# A nanobody against the helix and loop surface of a DUF4326 protein

The nanobody covered a patch of an Actinomycetes DUF4326 domain-containing protein where a helix lay beside several loops. The patch offered nonpolar side chains, exposed backbone and charged groups of both signs.

Target sequence: MPHRVRVEGDRYHGHVPEGAIYVGRAAPGLKRSPYANPHAVDKACRACGGKVHDRAEMMELYRLHLRDHPDLVAAARRELAGHDLACWCRPDQPCHADVLLDVAAGKGP

Starting nanobody (VHH) sequence: QLQLVESGGGLVQAGGSMRLSCAASRNIEFIEVGWHRQAPGKQRELVAKIYLDSIDYADSVKGRFTISRDNTKNTVYLQMNSLKVEDTAVYYCAAFDYLRQRSYWGQGTQVTVSS

This is the structural model for those sequences.
């Protein structure tokens, strides 16, 4: 069963674990994924005109983002199925990679 | 693993045209593909690259070269028109996989422009 995995190393020297697919934003050494979350959490969200979202709101906004991009959902089902997804989020917090795991398995968004 | 196979190189007279092809071993939807070239005694330089709807060209080839892509064939093309002796180089296909965060290079194809 595919899982969310954390990018290895620190934010300046991040490595995507072997076999995993990167779904995060741009960082040193890592280019922005096509699946990156456009919505910020707990700070001003540029995609939402500067509004501040809590994590539950961000999760719903990410689901809406995927609903607005059916080509991205189709690509996720082709490319992400069966692969662990790598992101920067703490393991104890929900993140957009959890939504992508469901989508890749044929659920949601 | 992404494998890249270049084809289409050879000998052409100045002012002529040539099309290079780069066939990828899998889907290139989220892969940036570009052409680089290395002339004898020179450093390798970017010629053109394409990713999604974004295309970039080196200044030295703008208006003469066109990069394009056919996702159904997993192939990227470089159409080279109005060729000059200065375009003589080995042309390399290069790719960056945005999903896997990995770079890949082809073996190169020689382009020789005679005057």
């Amino acid at each position: 069963m595919p899982h969310r995995v954390r990018v290895e190393g620190d934010r300046y020297h991040g490595h995507v674990p072997e076999g995993a697919i990167y779904v995060g934003r741009a960082a040193p050494g890592l280019k922005r994924s096509p699946y990156a979350n456009p919505h910020a959490v707990d700070k001003a969200c540029r995609a939402c005109g500067g509004k501040v979202h809590d994590r539950a709101e961000m999760m719903e906004l990410y689901r809406l983002h995927l609903r607005d991009h059916p080509d991205l959902v189709a690509a996720a089902r082709r490319e992400l199925a069966g692969h662990d997804l790598a992101c920067w989020c703490r393991p104890d917090q929900p993140c957009h990679a959890d939504v992508l795991l469901d989508v890749a398995a044929g659920k949601g968004p | 693993q992404l494998q890249l196979v270049e084809s289409g190189g050879g000998l052409v007279q100045a002012g002529g045209s040539m099309r290079l092809s780069c066939a990828a071993s899998r889907n290139i939807e989220f892969i940036e593909v570009g052409w680089h070239r290395q002339a004898p005694g020179k450093q390798r330089e970017l010629v053109a690259k394409i990713y999604l709807d974004s295309i970039d060209y080196a200044d030295s080839v703008k208006g003469r070269f066109t990069i394009s892509r056919d996702n159904t064939k997993n192939t990227v093309y470089l159409q080279m028109n109005s060729l000059k002796v200065e375009d003589t180089a080995v042309y390399y296909c290069a790719a960056f996989d945005y999903l896997r965060q990995r770079s890949y290079w082809g073996q190169g194809t020689q382009v020789t422009v005679s005057s």

Residues are numbered sequentially along each chain, without an antibody numbering scheme. Every structure and every outcome described here was a computational estimate, not a measurement.

At the start, the binder's CDR1 met the target helix, with binder Glu29 forming a salt bridge to target Arg78. CDR3 lay across the target loops around Tyr22, Lys31 and Pro34. Each variant carried one or two swaps in the binder and was compared with the parent sequence, meaning the best design up to that point.

## The contacts around target Lys31 and Pro34

F96S replaced a CDR3 phenylalanine that rested against target Lys31. The variant scored below the parent sequence and could not be placed reliably on the target. Serine was probably too small and polar to cover the lysine's hydrocarbon stem as the ring had done.

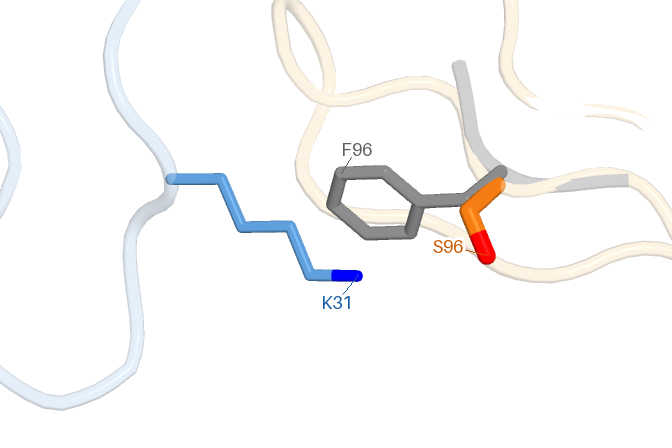
F96S beside target Lys31, overlaid on the parent's pose, with the old side chain gray, the new one orange and target residues blue. These views use one predicted model apiece and draw its polar contacts as dashes; the text counts only contacts that most of the models share.

F30M+Y98Q removed two binder rings: Phe30 in CDR1, which touched target Pro34 and Ala75, and Tyr98 in CDR3, which leaned on target Lys31. Predicted affinity was lower, and the binding geometry was uncertain. Flexible chains may have fitted less well than the rings, but either swap could have been responsible.

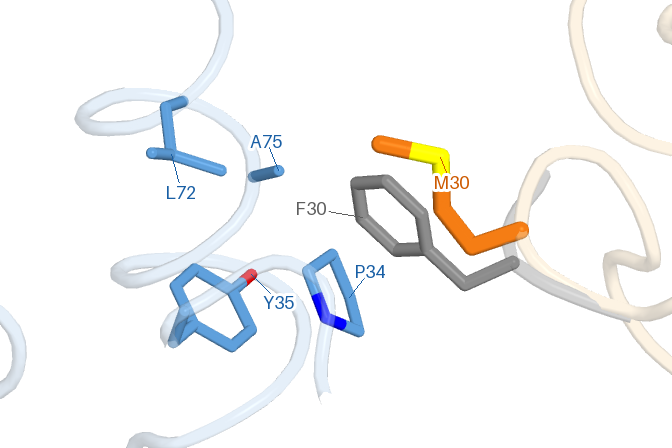
F30M overlaid on the parent's pose, near target Pro34, Tyr35, Leu72 and Ala75.

F30I+I31V changed the same Phe30, along with binder Ile31, which had no lasting contact with the target. Computed binding went up, and this variant became the parent sequence. Ile30 touched target Ala75, while Val31 stayed out of contact. Elsewhere, binder Asn27 gained a hydrogen bond to target Arg78, Arg100 a salt bridge to target Glu79, and Leu99 a contact with target Leu80, although Gln101 left target Val16. A less bulky CDR1 may have let the binder settle against the helix.

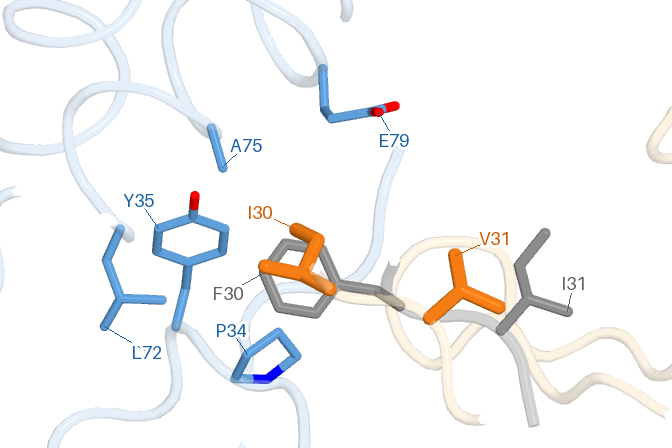
F30I+I31V with target Pro34, Tyr35, Leu72, Ala75 and Glu79.

F96E+Y98R put charges in place of the two CDR3 rings that lay against target Lys31. The variant was far inferior by the score, and no dependable arrangement emerged. Although glutamate can pair with lysine, any such attraction apparently failed to make up for the lost aromatic packing.

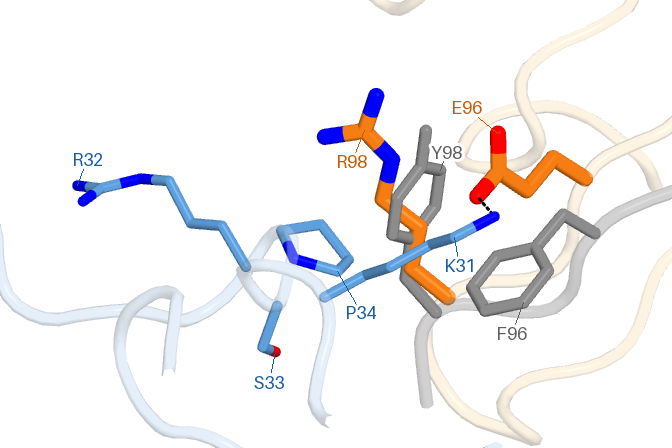
F96E+Y98R beside the target loop from Lys31 to Pro34.

## CDR3 between the target's loops and helix

R26H+L99I altered binder Arg26, which only grazed target Glu79, and Leu99, which nestled among target Ile21, Pro34, Tyr35, Glu79 and Leu80 and shared a backbone hydrogen bond with target Tyr22. Predicted affinity was much lower, with no trustworthy model of the complex. Isoleucine branches nearer the backbone and may have fitted this pocket poorly, though a cost from His26 could not be excluded.

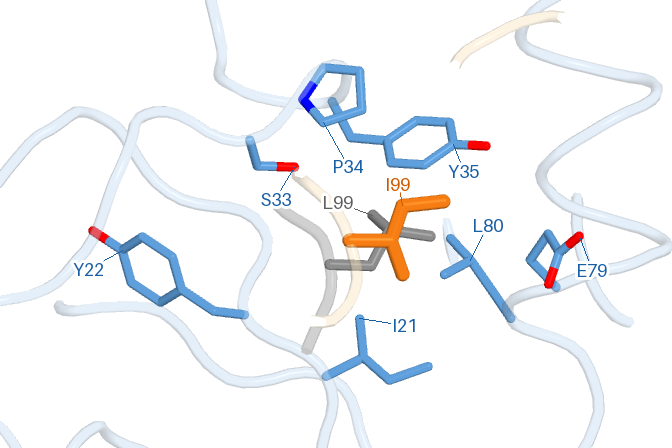
L99I among target Ile21, Tyr22, Pro34, Tyr35, Glu79 and Leu80.

In R100Y+Q101A, the first swap replaced the arginine paired with target Glu79. The second shortened Gln101, which lay against target Tyr22, Leu30 and Lys31 and hydrogen-bonded to that lysine's backbone. Computed binding went down sharply, and the binder's placement was unresolved. Losing a charge pair and a hydrogen-bonding amide together was the likely cause.

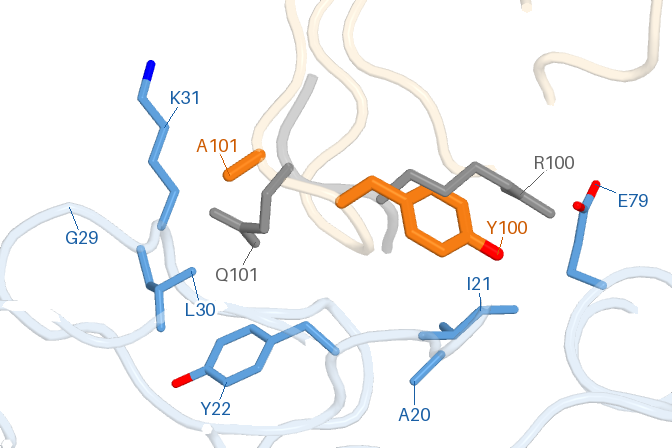
R100Y+Q101A overlaid on the parent's pose, with target Ile21, Tyr22, Leu30, Lys31 and Glu79.

Y98R, now on its own, replaced the tyrosine beside target Lys31. It scored above the parent sequence and was carried forward. Arg98 still lay along the lysine and added a hydrogen bond to the backbone of target Arg32. Binder Glu32 gained a salt bridge to target Lys31 and Arg100 reached target Ile21, while Leu99 lost target Leu80. Arginine seemed to supply both a stem for packing and a tip for hydrogen bonding. The result also pointed to Glu96 as the liability in F96E+Y98R.

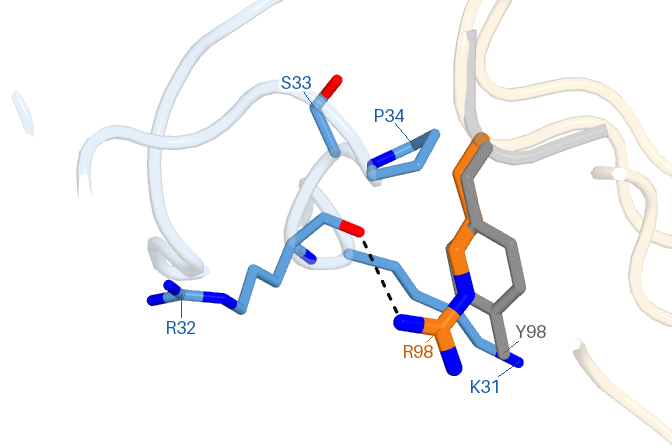
Y98R with target Lys31, Arg32, Ser33 and Pro34.

## Packing near target Pro34 and Tyr22

I30F restored the original ring where the parent's Ile30 now touched target Pro34 and Ala75. The variant scored far below the parent sequence. Phe30 kept both contacts and added target Tyr35, Gln101 regained target Val16, and binder Glu29 moved away from the like-charged target Asp71. However, the hydrogen bond from Asn27 to target Arg78 disappeared, as did the contact of Arg100 with target Ile21. The larger ring probably shifted the binder, gaining local contact at the expense of overall fit.

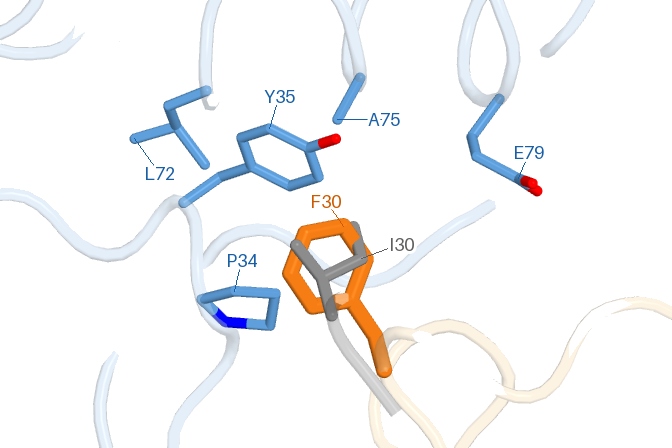
I30F with target Pro34, Tyr35, Leu72, Ala75 and Glu79.

Q101P replaced the CDR3 glutamine that touched target Tyr22 and Leu30 and bonded to the backbone of target Lys31. Predicted affinity was far lower, and the new contacts could not be assigned. Proline lacks the side-chain amide and restricts the backbone, so it may have both removed a bond and distorted the loop.

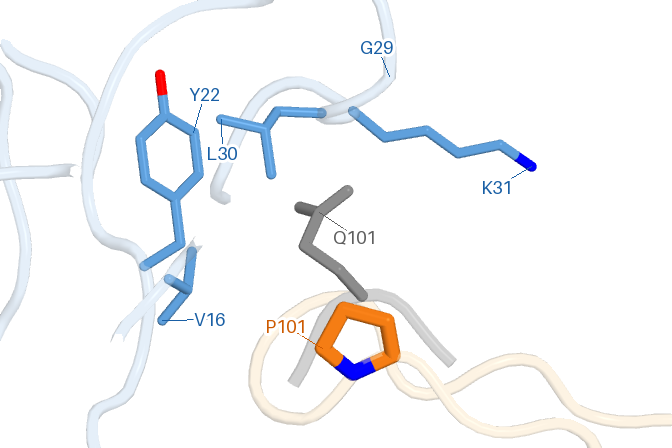
Q101P with target Val16, Tyr22, Gly29, Leu30 and Lys31.

I30F+R102K again changed the isoleucine on target Pro34 and Ala75, together with Arg102, a CDR3 residue without a stable partner. By the score, this pair was greatly inferior. Lys102 formed a salt bridge with target Glu18, and Phe30 kept the isoleucine's contacts. Yet Asn27 again lost target Arg78 and Arg100 lost target Ile21, which suggested that the ring's cost outweighed anything the new bridge offered.

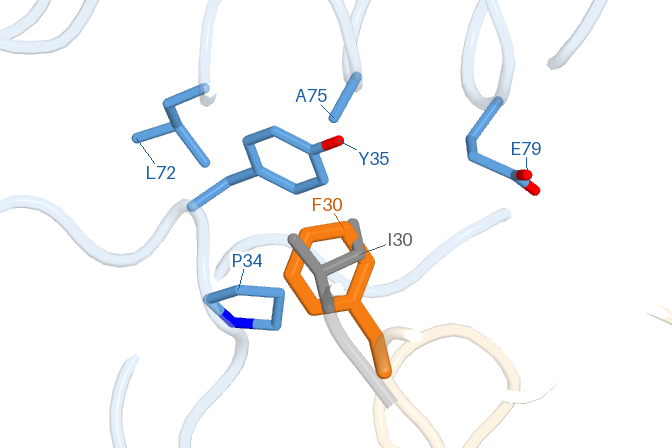
I30F near target Pro34, Tyr35, Leu72, Ala75 and Glu79.

I30V+R98T shortened both Ile30, on target Pro34 and Ala75, and Arg98, which engaged target Lys31 and the backbone of target Arg32. Computed binding went down steeply, leaving no convincing placement. Threonine probably could not reach as far as arginine, and valine may have underfilled its site, but the two effects were not separated.

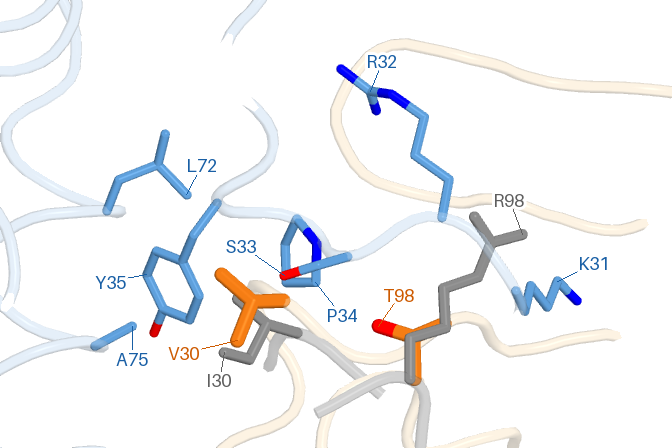
I30V+R98T with target Lys31, Arg32, Pro34, Tyr35 and Ala75.

L99R introduced a charge where binder Leu99 sat among target Ile21, Pro34, Tyr35 and Glu79. The variant scored far below the parent sequence, and its orientation on the target was uncertain. Despite the nearby glutamate, this largely nonpolar pocket probably could not accommodate a long, charged side chain.

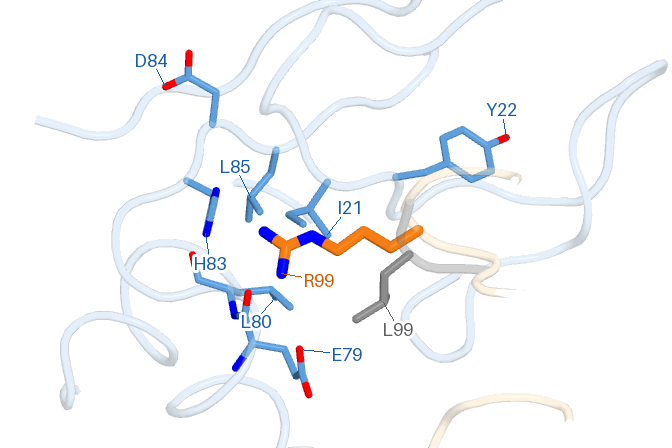
L99R overlaid on the parent's pose, near target Ile21, Tyr22, Glu79, Leu80 and Asp84.

## The charged rim and its neighboring contacts

F96M+R100L exchanged the ring on target Lys31 and the arginine that touched target Ile21 and paired with target Glu79. Predicted affinity was much lower, and the complex was poorly defined. Leucine could not keep the salt bridge, and methionine lacked a flat aromatic face; either loss might have accounted for the result.

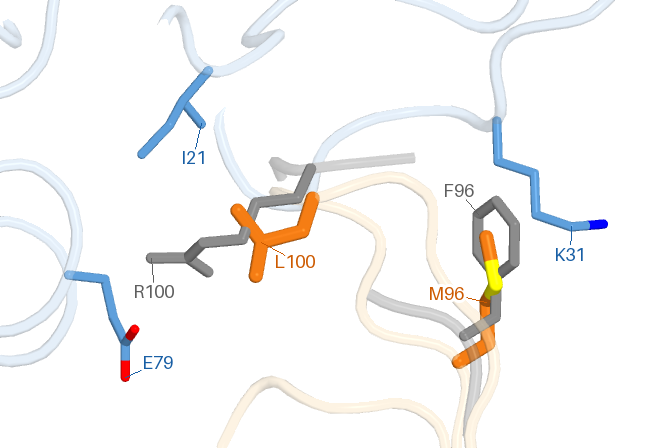
F96M+R100L with target Ile21, Lys31 and Glu79.

N27W+I30R enlarged two CDR1 residues: Asn27, hydrogen-bonded to target Arg78, and Ile30, resting on target Pro34 and Ala75. The variant was inferior by the score. Trp27 merely brushed target Arg78 and Glu79, while Arg30 touched target Ala75 and formed a salt bridge with target Glu79. Binder Glu29 lost its bridge to target Arg78, and Arg100 left target Ile21. The new charge pair apparently did not compensate for the loss of both polar links to target Arg78.

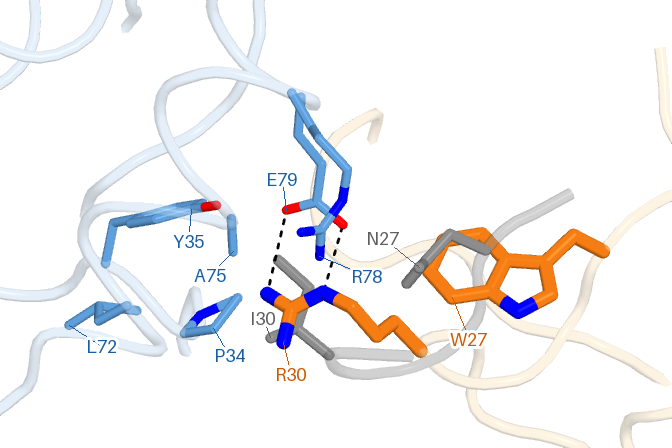
N27W+I30R with target Pro34, Ala75, Arg78 and Glu79.

L52R+R102K changed Leu52 in CDR2 and Arg102 in CDR3, neither of which consistently touched the target. The variant was superior by the score and became the parent sequence. Arg52 formed a salt bridge with target Asp71 and lay against target Leu72, while Lys102 paired with target Glu18. The swaps probably helped by extending the interface to acidic residues without disturbing existing contacts, though neither was tested alone.

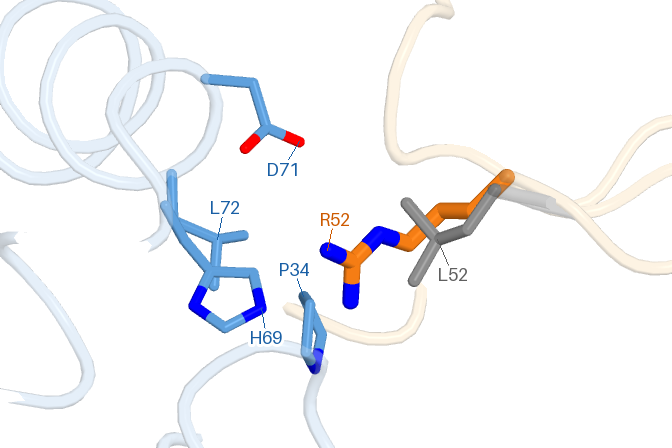
L52R with target Pro34, His69, Asp71 and Leu72.

R26Y+R100K replaced Arg26, in glancing contact with target Glu79, and Arg100, which bridged to that glutamate and touched target Ile21. Computed binding went down by a wide margin. Neither new residue held a steady contact. In addition, binder Asn27 lost target Arg78, Ile30 lost target Ala75, and Arg52 lost its bridge to target Asp71. Positive charge alone seemed insufficient at position 100, where arginine's reach and broad tip may have mattered, although Tyr26 could also have contributed.

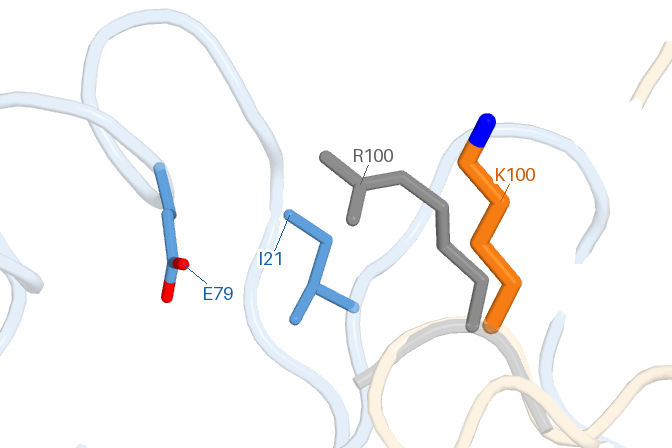
R100K beside target Ile21 and Glu79.

R100M+K102R altered the CDR3 residues paired with target Glu79 and Glu18, respectively. The variant scored far below the parent sequence and yielded no reliable set of contacts. Methionine carried no charge, and arginine at position 102 had lacked a stable partner in earlier designs, so both bridges may have been lost.

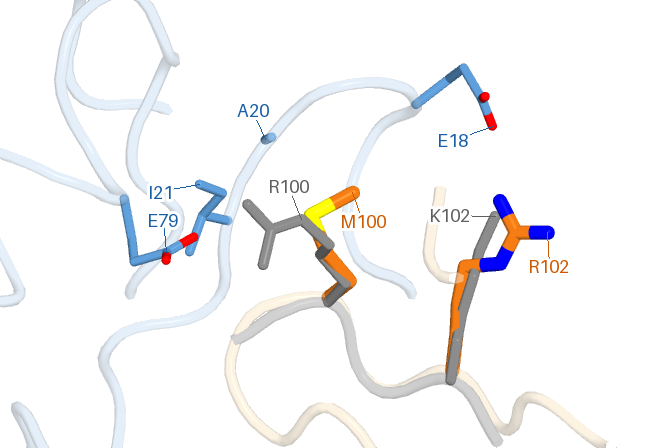
R100M+K102R with target Glu18, Ala20, Ile21 and Glu79.

I30F+L99K replaced the isoleucine on target Pro34 and Ala75 and the leucine in the pocket beside target Ile21 and Tyr35. Predicted affinity was far lower, and the binder found no well-defined position. The ring had already been costly alone, and lysine probably suited the nonpolar pocket as poorly as arginine had.

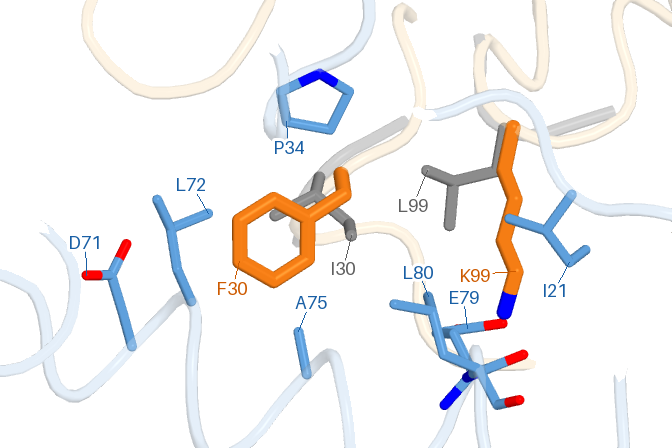
I30F+L99K overlaid on the parent's pose, with target Ile21, Pro34, Ala75, Glu79 and Leu80.

## The whole interface

The best design carried F30I+I31V+L52R+Y98R+R102K. It scored far above the starting nanobody, and its interface was predicted with confidence.

Final sequence: QLQLVESGGGLVQAGGSMRLSCAASRNIEIVEVGWHRQAPGKQRELVAKIYRDSIDYADSVKGRFTISRDNTKNTVYLQMNSLKVEDTAVYYCAAFDRLRQKSYWGQGTQVTVSS

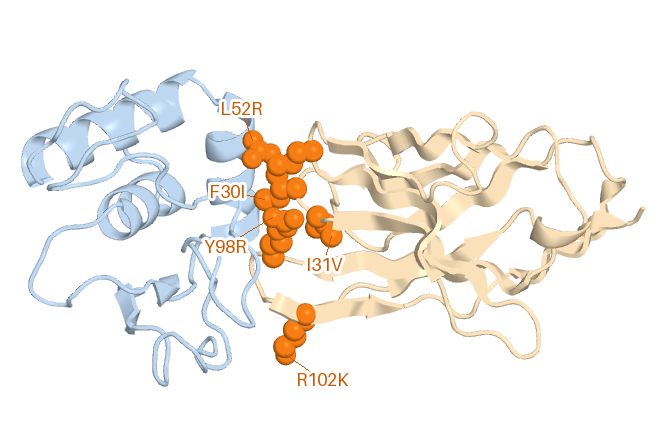
The final complex, with the target pale blue, the binder pale orange and the side chains that differ from the start as orange spheres.

The predictions favored a binder anchored by CDR3. Leu99 filled the pocket formed by target Ile21, Pro34 and Tyr35 while its backbone bonded to target Tyr22. An aromatic ring at binder position 96 and an arginine at 98 covered target Lys31, and Arg98 and Gln101 supplied hydrogen bonds to that loop's backbone. In CDR1, the preferred arrangement was a medium-sized nonpolar isoleucine at position 30, with Asn27 and Glu29 holding target Arg78.

Around this center, the models favored complementary charges: binder Arg100 with target Glu79, Arg52 with target Asp71, Lys102 with target Glu18, and Glu32 with target Lys31. Every variant that replaced Arg100 scored far lower, although each also carried a second swap.

The predictions argued against a positive charge at binder position 99, a small polar or acidic residue at 96, proline at 101 and a bulky ring at 30. They favored added contacts that left the existing links to target Arg78 and Glu79 intact.